Client: The target is a DUF4878 domain-containing protein from Alcaligenaceae.

Target sequence: MSFGFFLTACGGSSKPYEKTAIEFIEAMYNGQGDKVQKMIYIPAEELKEPGIEEMVKGKMAAAAHDAKKQADQYGGLKNVTVLESSHDESGKRADVRLALAFKNGPEGSREERVDLIKDGSTWKVNLD

Starting nanobody, numbered sequentially along the chain: EVQLVESGGGLVQAGGSLRLSCVASGISIENQALAWYRQPPGNERDWVATIYQIYPYYADSVKGRFTVSRDNAKNTLYLQMNSLEPEDTATYYCWDFDAKIWGQGTLVTVSS

Predicted structure:
């Protein structure tokens, strides 16, 4: 497989998976559990099962609460920047590495990695 | 071996209350997403309530009447059922989303 097309794809098309990854991390560290849970990829067959959506809501509410608590120890999230990103040849999977800065944070920003999968026309976060 | 064992079912008059327990063994429930489901006689299994940490969620049919809770020290999931109605008659099952294990069920019969 060749990756020689990488620069053209990055320069010629928007990187919606980067925007989704940034939005996800911002929502997470600002404690927005309802927004976060809507960004999670759930296969359509699993989404039909009763109780699955509520399980994801609970886990995301807990994760967002904890992330905000960590951010608040340093005065809150300041900004999120993309360090690198890539997508597979199918265009259905992407990986984004991000640096987080906090307002009163120590040296060495926190890094996060977000895996994404394209669900129809929308990028969702894959928690695999 | 990981097991979930329900108890607390029985016969109760309409308007009454019951508290179901689901005791886990072979696994800690502390970081598990746990749920109650019920299967009315001759019907499909329906979701009742889910809890993860401090975040409970309920089916519309039981909101305000049922409360799901957990005691991590006792490794136990609870369902407090108040204002019971005949339509609540079912076998109640606990479910662990992470371990993918069902309990064996406990029968609740609500008489009018």

Consultant: None of these binders has been made or assayed, so the structures and the effects on binding are all predictions.

Client: What does I54Q, in the binder's CDR2, do?

Consultant: It is expected to help, and this design becomes the baseline. Neither isoleucine nor glutamine makes a steady contact with the target here, so the contacts don't explain the gain. A polar side chain may simply suit an exposed loop position better.

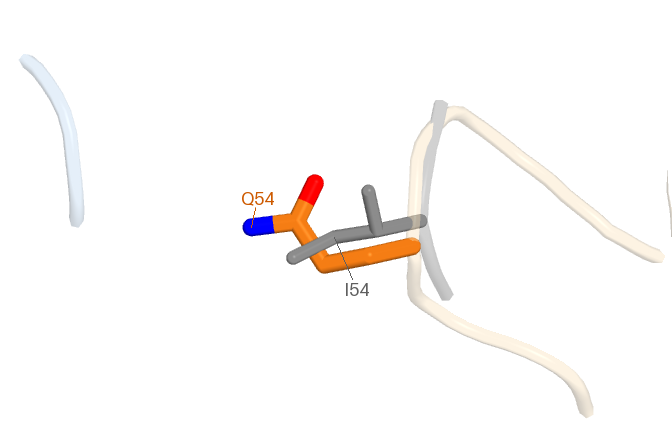
Binder mutation I54Q, with the old side chain gray and the new one orange; target residues, blue in these close-ups, are too distant to be drawn. Only one of the repeated predictions is pictured each time, with dashes for its possible hydrogen bonds; some don't hold up in repeat predictions, and the text doesn't count them.

Client: And adding T50V with Y52V, both in CDR2?

Consultant: The pair is computed to be favorable and is carried forward. Binder T50 rests against target E54, while V50 also reaches target M55, plausibly because a methyl suits methionine better than a hydroxyl does. Binder V52 keeps the tyrosine's contacts with target G58 and K59 but gives up A62, and binder F97 loses target G51. Compact nonpolar groups may fit this helix well, though neither mutation can take the credit alone.

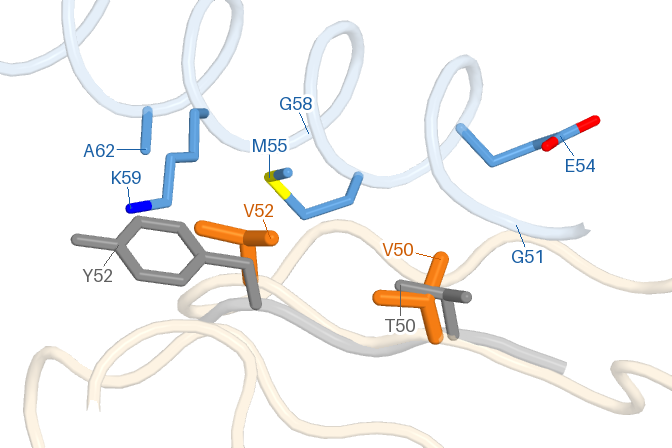
Binder mutations T50V and Y52V beside target E54, M55, G58, K59 and A62.

Client: How does Y57W, also in CDR2, fare?

Consultant: It is predicted to be very damaging, so the tyrosine stays. Binder Y57 lies against target E54, K57 and G58, whereas tryptophan keeps E54 and K57 but loses G58. Glycine has no side chain and lets a ring approach the helix backbone closely. The larger indole may be unable to settle there.

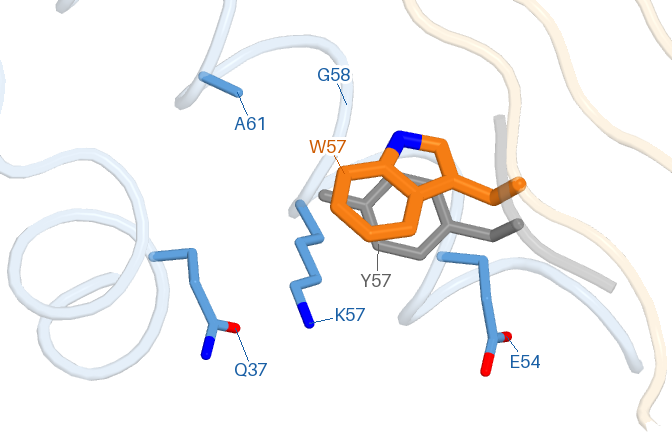
Binder mutation Y57W near target E54, K57, G58 and A61.

Client: What about Y55R in CDR2 together with F97L in CDR3?

Consultant: That is expected to hurt badly, and the baseline stands. Binder Y55 covers target A61 and A62, and binder F97 sits against target I52 and M55. The mutant has no reliably predicted binding position, so its contacts can't be read. Removing aromatic rings from both nonpolar patches is a plausible cause, but the blame can't be divided.

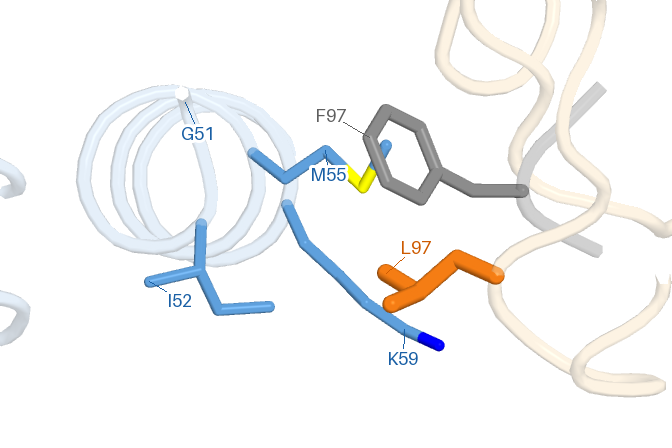
Binder mutation F97L near target G51, I52, M55 and K59.

Client: Suppose the design takes E30S in CDR1 and Y55F in CDR2.

Consultant: The combination is predicted to be advantageous and becomes the baseline. Binder position 30 has no steady target contact before or after. Binder F55 keeps the tyrosine's hold on target A61 and A62 and adds H65, while binder Q54 gains a hydrogen bond to that same histidine. Dropping the hydroxyl may let the loop settle against the helix, although E30S could contribute indirectly.

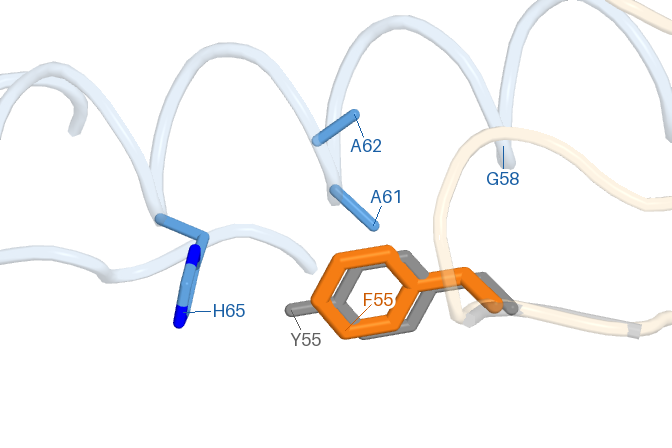
Binder mutation Y55F near target G58, A61, A62 and H65.

Client: What happens with F55W and Y57F?

Consultant: They are computed to be strongly unfavorable, and neither is kept. Binder W55 still touches target A61, A62 and H65, and binder F57 still touches target E54, K57 and G58. The losses lie nearby: the hydrogen bonds from binder Q53 to target D66 and from binder Q54 to target H65 disappear. The changed rings may shift CDR2 enough to misalign those polar groups.

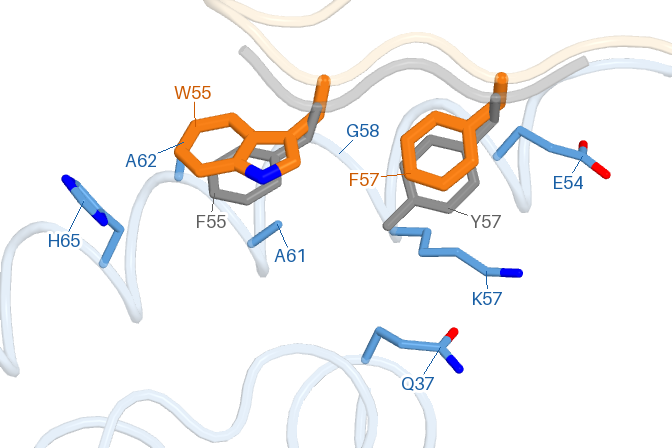
Binder mutations F55W and Y57F with target E54, K57, G58, A61, A62 and H65.

Client: And F55Y paired with Y57P?

Consultant: This design is expected to hurt a great deal, leaving the baseline unchanged. Binder Y55 touches the same residues as the phenylalanine, but binder P57 retains only target E54, losing K57 and G58. Binder Q53 also loses its hydrogen bond to target D66, while binder F97 regains target G51. Proline is short and constrains the backbone, so it probably can't replace a ring lying along the helix.

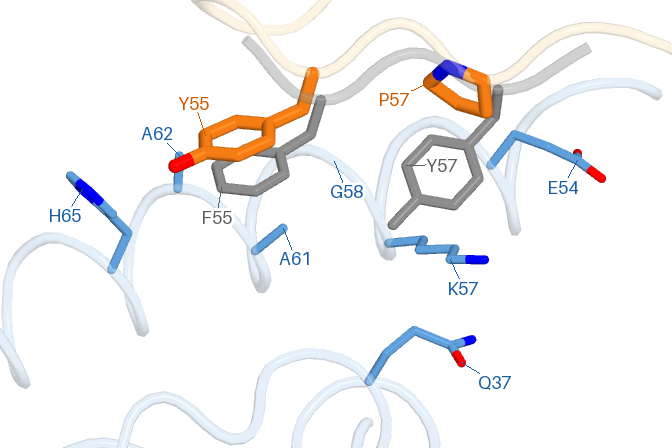
Binder mutations F55Y and Y57P with target E54, K57, G58, A61, A62 and H65.

Client: What if V52Y and Q54I restore those starting residues?

Consultant: The double reversion is predicted to be highly damaging and is set aside. Binder Y52 reaches target A62 again, in addition to G58 and K59, but binder I54 cannot make glutamine's hydrogen bond to target H65. Losing that bond may matter, as may the tyrosine's bulk. Touching more of the target does not necessarily make a better design.

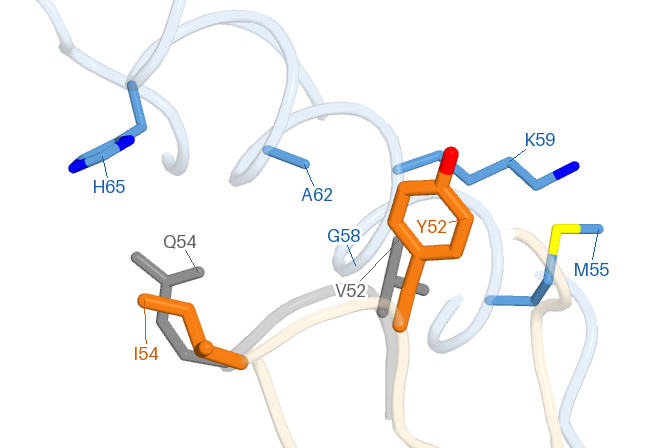
Binder mutations V52Y and Q54I with target M55, G58, K59, A62 and H65.

Client: How about F55L with Y57W?

Consultant: The result is computed to be very unfavorable, so the baseline holds. Binder F55 and Y57 normally cover the target helix from E54 to H65, but this design yields no trustworthy placement on the target. Y57W is already costly by itself in the predictions, so leucine's share is unclear.

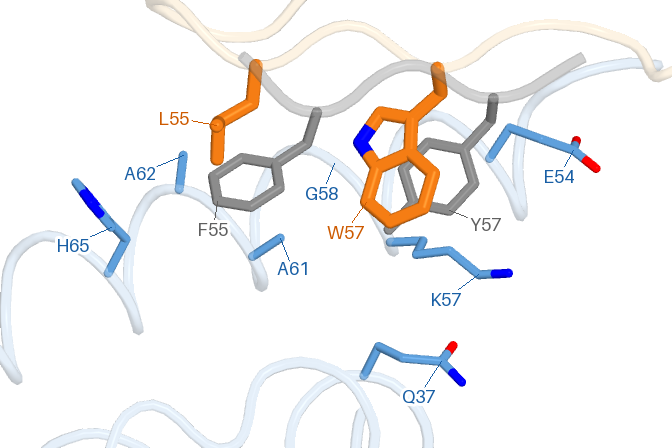
Binder mutations F55L and Y57W with target E54, K57, G58, A61, A62 and H65.

Client: And Q54F with Y57W?

Consultant: Together they are expected to hurt severely, and both are dropped. Binder F54 leans on target H65 in place of glutamine's hydrogen bond, and binder W57 again misses target G58. The new ring contact doesn't rescue the tryptophan, though that says little about Q54F alone.

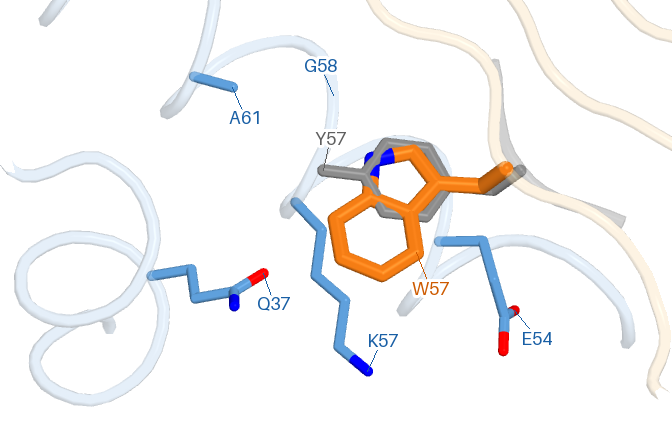
Binder mutation Y57W beside target E54, K57, G58 and A61.

Client: What do V52I in CDR2 and D98N in CDR3 do?

Consultant: They are predicted to be very damaging and are not adopted. In the baseline, binder V52 fits against target G58 and K59, and binder D98 forms a salt bridge with that lysine. The mutant's binding arrangement is too uncertain to describe. Asparagine removes the negative charge and isoleucine adds bulk, so either could disturb the fit around target K59.

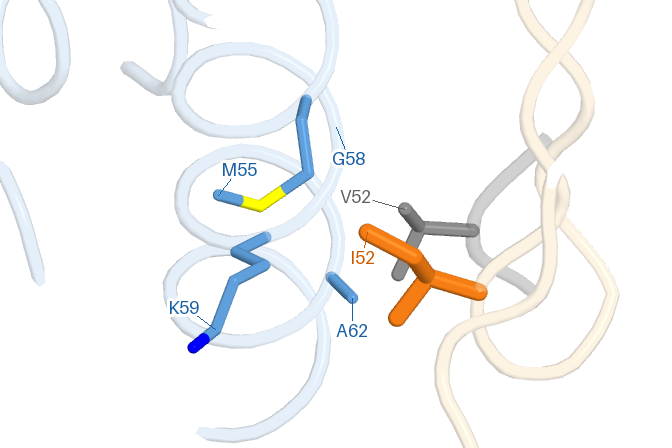
Binder mutation V52I near target M55, G58, K59 and A62.

Client: What is the prediction for Y57R with D98E?

Consultant: It is computed to be unfavorable, though less so than the other setbacks so far, and the baseline stays. Binder E98 preserves the salt bridge to target K59. Binder R57 touches target E54 and K57 and forms a salt bridge with the glutamate, but it loses G58 and brings its positive charge close to K57. Repulsion and lost packing may outweigh the new attraction, although the longer acid at binder position 98 could also carry a cost.

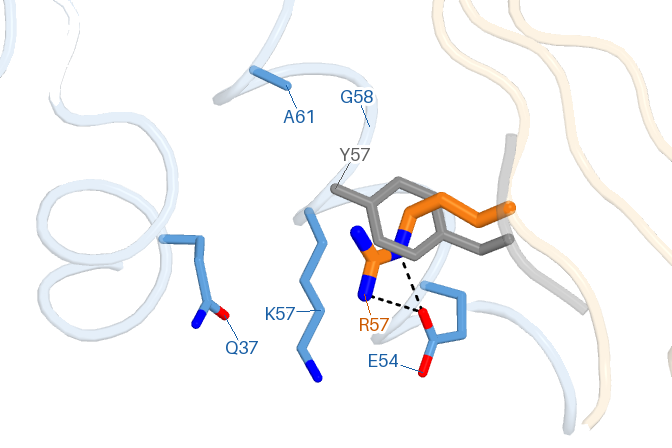
Binder mutation Y57R near target E54, K57, G58 and A61.

Client: How does F55W do alongside Y57M?

Consultant: That pairing is expected to hurt greatly and is not carried forward. Binder W55 keeps target A61, A62 and H65, and binder M57 keeps target E54, K57 and G58. The contacts therefore don't explain the drop, and merely reaching the same residues appears insufficient.

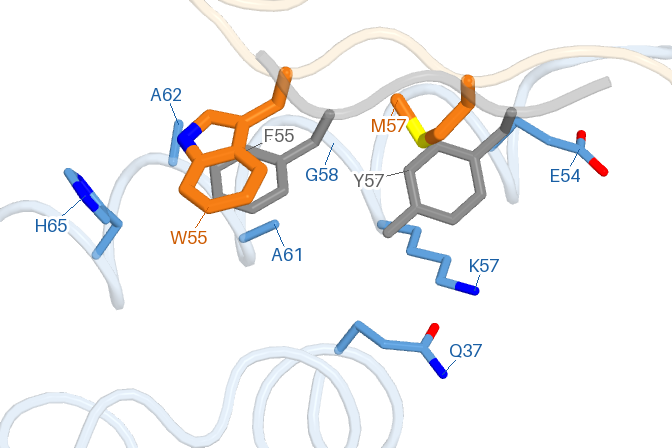
Binder mutations F55W and Y57M with target E54, K57, G58, A61, A62 and H65.

Client: And F55R by itself?

Consultant: It is predicted to be severely damaging, so phenylalanine remains. Binder R55 touches only target A61, giving up A62 and H65. Binder Q54 also loses its hydrogen bond to target H65, and binder V50 loses target E54. A flexible, charged side chain seems a poor cover for the alanine patch, and the ring may help position its neighbors.

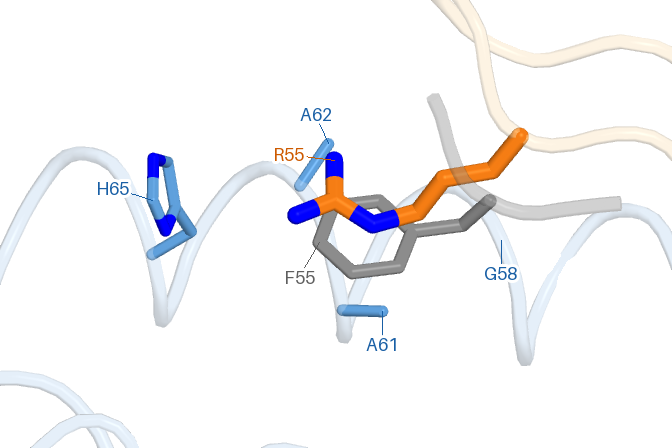
Binder mutation F55R near target G58, A61, A62 and H65.

Client: What about V52H alone?

Consultant: This mutation is computed to be strongly unfavorable, and valine stays. Binder H52 keeps target K59 and picks up A62, but it loses G58. Tyrosine here also reaches A62, and the designs carrying it compare poorly with their valine-bearing counterparts. That suggests a compact nonpolar fit against target G58 and K59 matters more than extra reach.

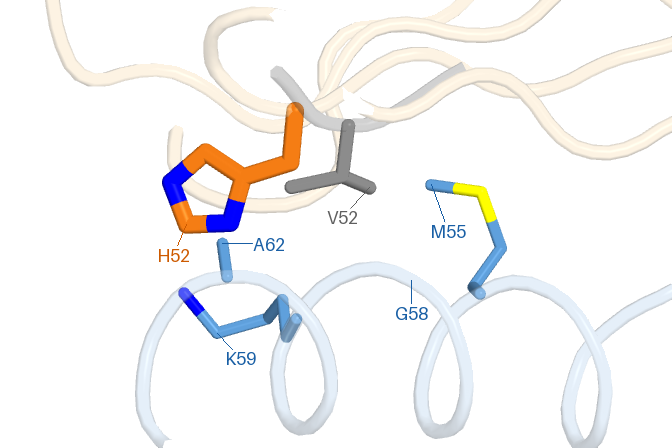
Binder mutation V52H near target M55, G58, K59 and A62.

Client: And V52M with F55N?

Consultant: The pair is expected to hurt substantially and is left out. No dependable complex emerges, so the fate of binder V52's contacts with target G58 and K59, and of binder F55's with target A61, A62 and H65, is unknown. Methionine is longer than valine and asparagine is small and polar, so either might spoil the packing.

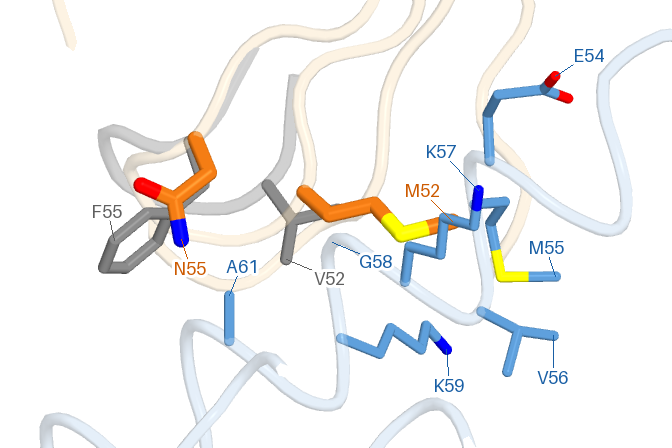
Binder mutations V52M and F55N laid onto the baseline's pose, with target E54, M55, K57, G58, K59 and A61.

Client: Which design comes out best overall?

Consultant: The one carrying E30S, T50V, Y52V, I54Q and Y55F. It is predicted to be far better than the start, and its interface is modelled with confidence.

Its sequence is: EVQLVESGGGLVQAGGSLRLSCVASGISISNQALAWYRQPPGNERDWVAVIVQQFPYYADSVKGRFTVSRDNAKNTLYLQMNSLEPEDTATYYCWDFDAKIWGQGTLVTVSS

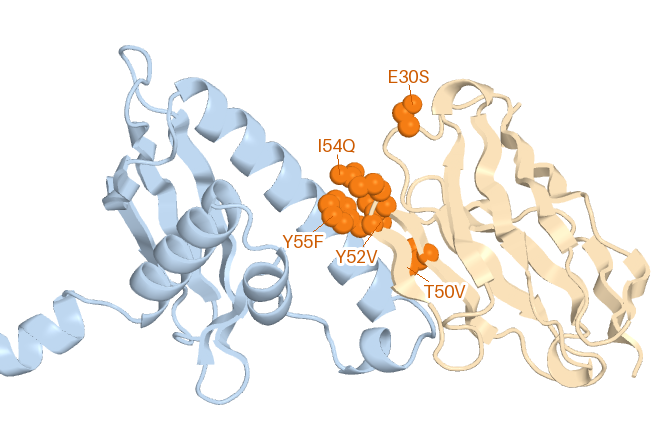
The whole final complex, with the target pale blue, the binder pale orange and the side chains that differ from the start as orange spheres.

Client: So what does this target want from a binder?

Consultant: The predictions favor a close fit along the target's helical surface from I52 to D66, supplied mostly by CDR2. They favor compact nonpolar side chains at binder positions 50 and 52, against target E54, M55, G58 and K59. They also favor phenylalanine at binder 55, over target A61, A62 and H65, and tyrosine at binder 57, over target E54, K57 and G58. Binder Q53 and Q54 add hydrogen bonds to target D66 and H65.

In CDR3, binder F97 covers target I52 and M55, and the acidic D98 pairs with target K59, though neither is varied alone. In the framework, binder Y37 hydrogen-bonds to the backbone of target P50, and binder W47 lies against target P50, G51 and E54; both go unvaried.

The clearest things to avoid, each predicted to be damaging on its own, are histidine at binder 52, arginine at 55 and tryptophan at 57. Combined mutations also argue, less directly, against extra bulk at binder 52 or 55, replacing the tyrosine at 57 and neutralizing 98.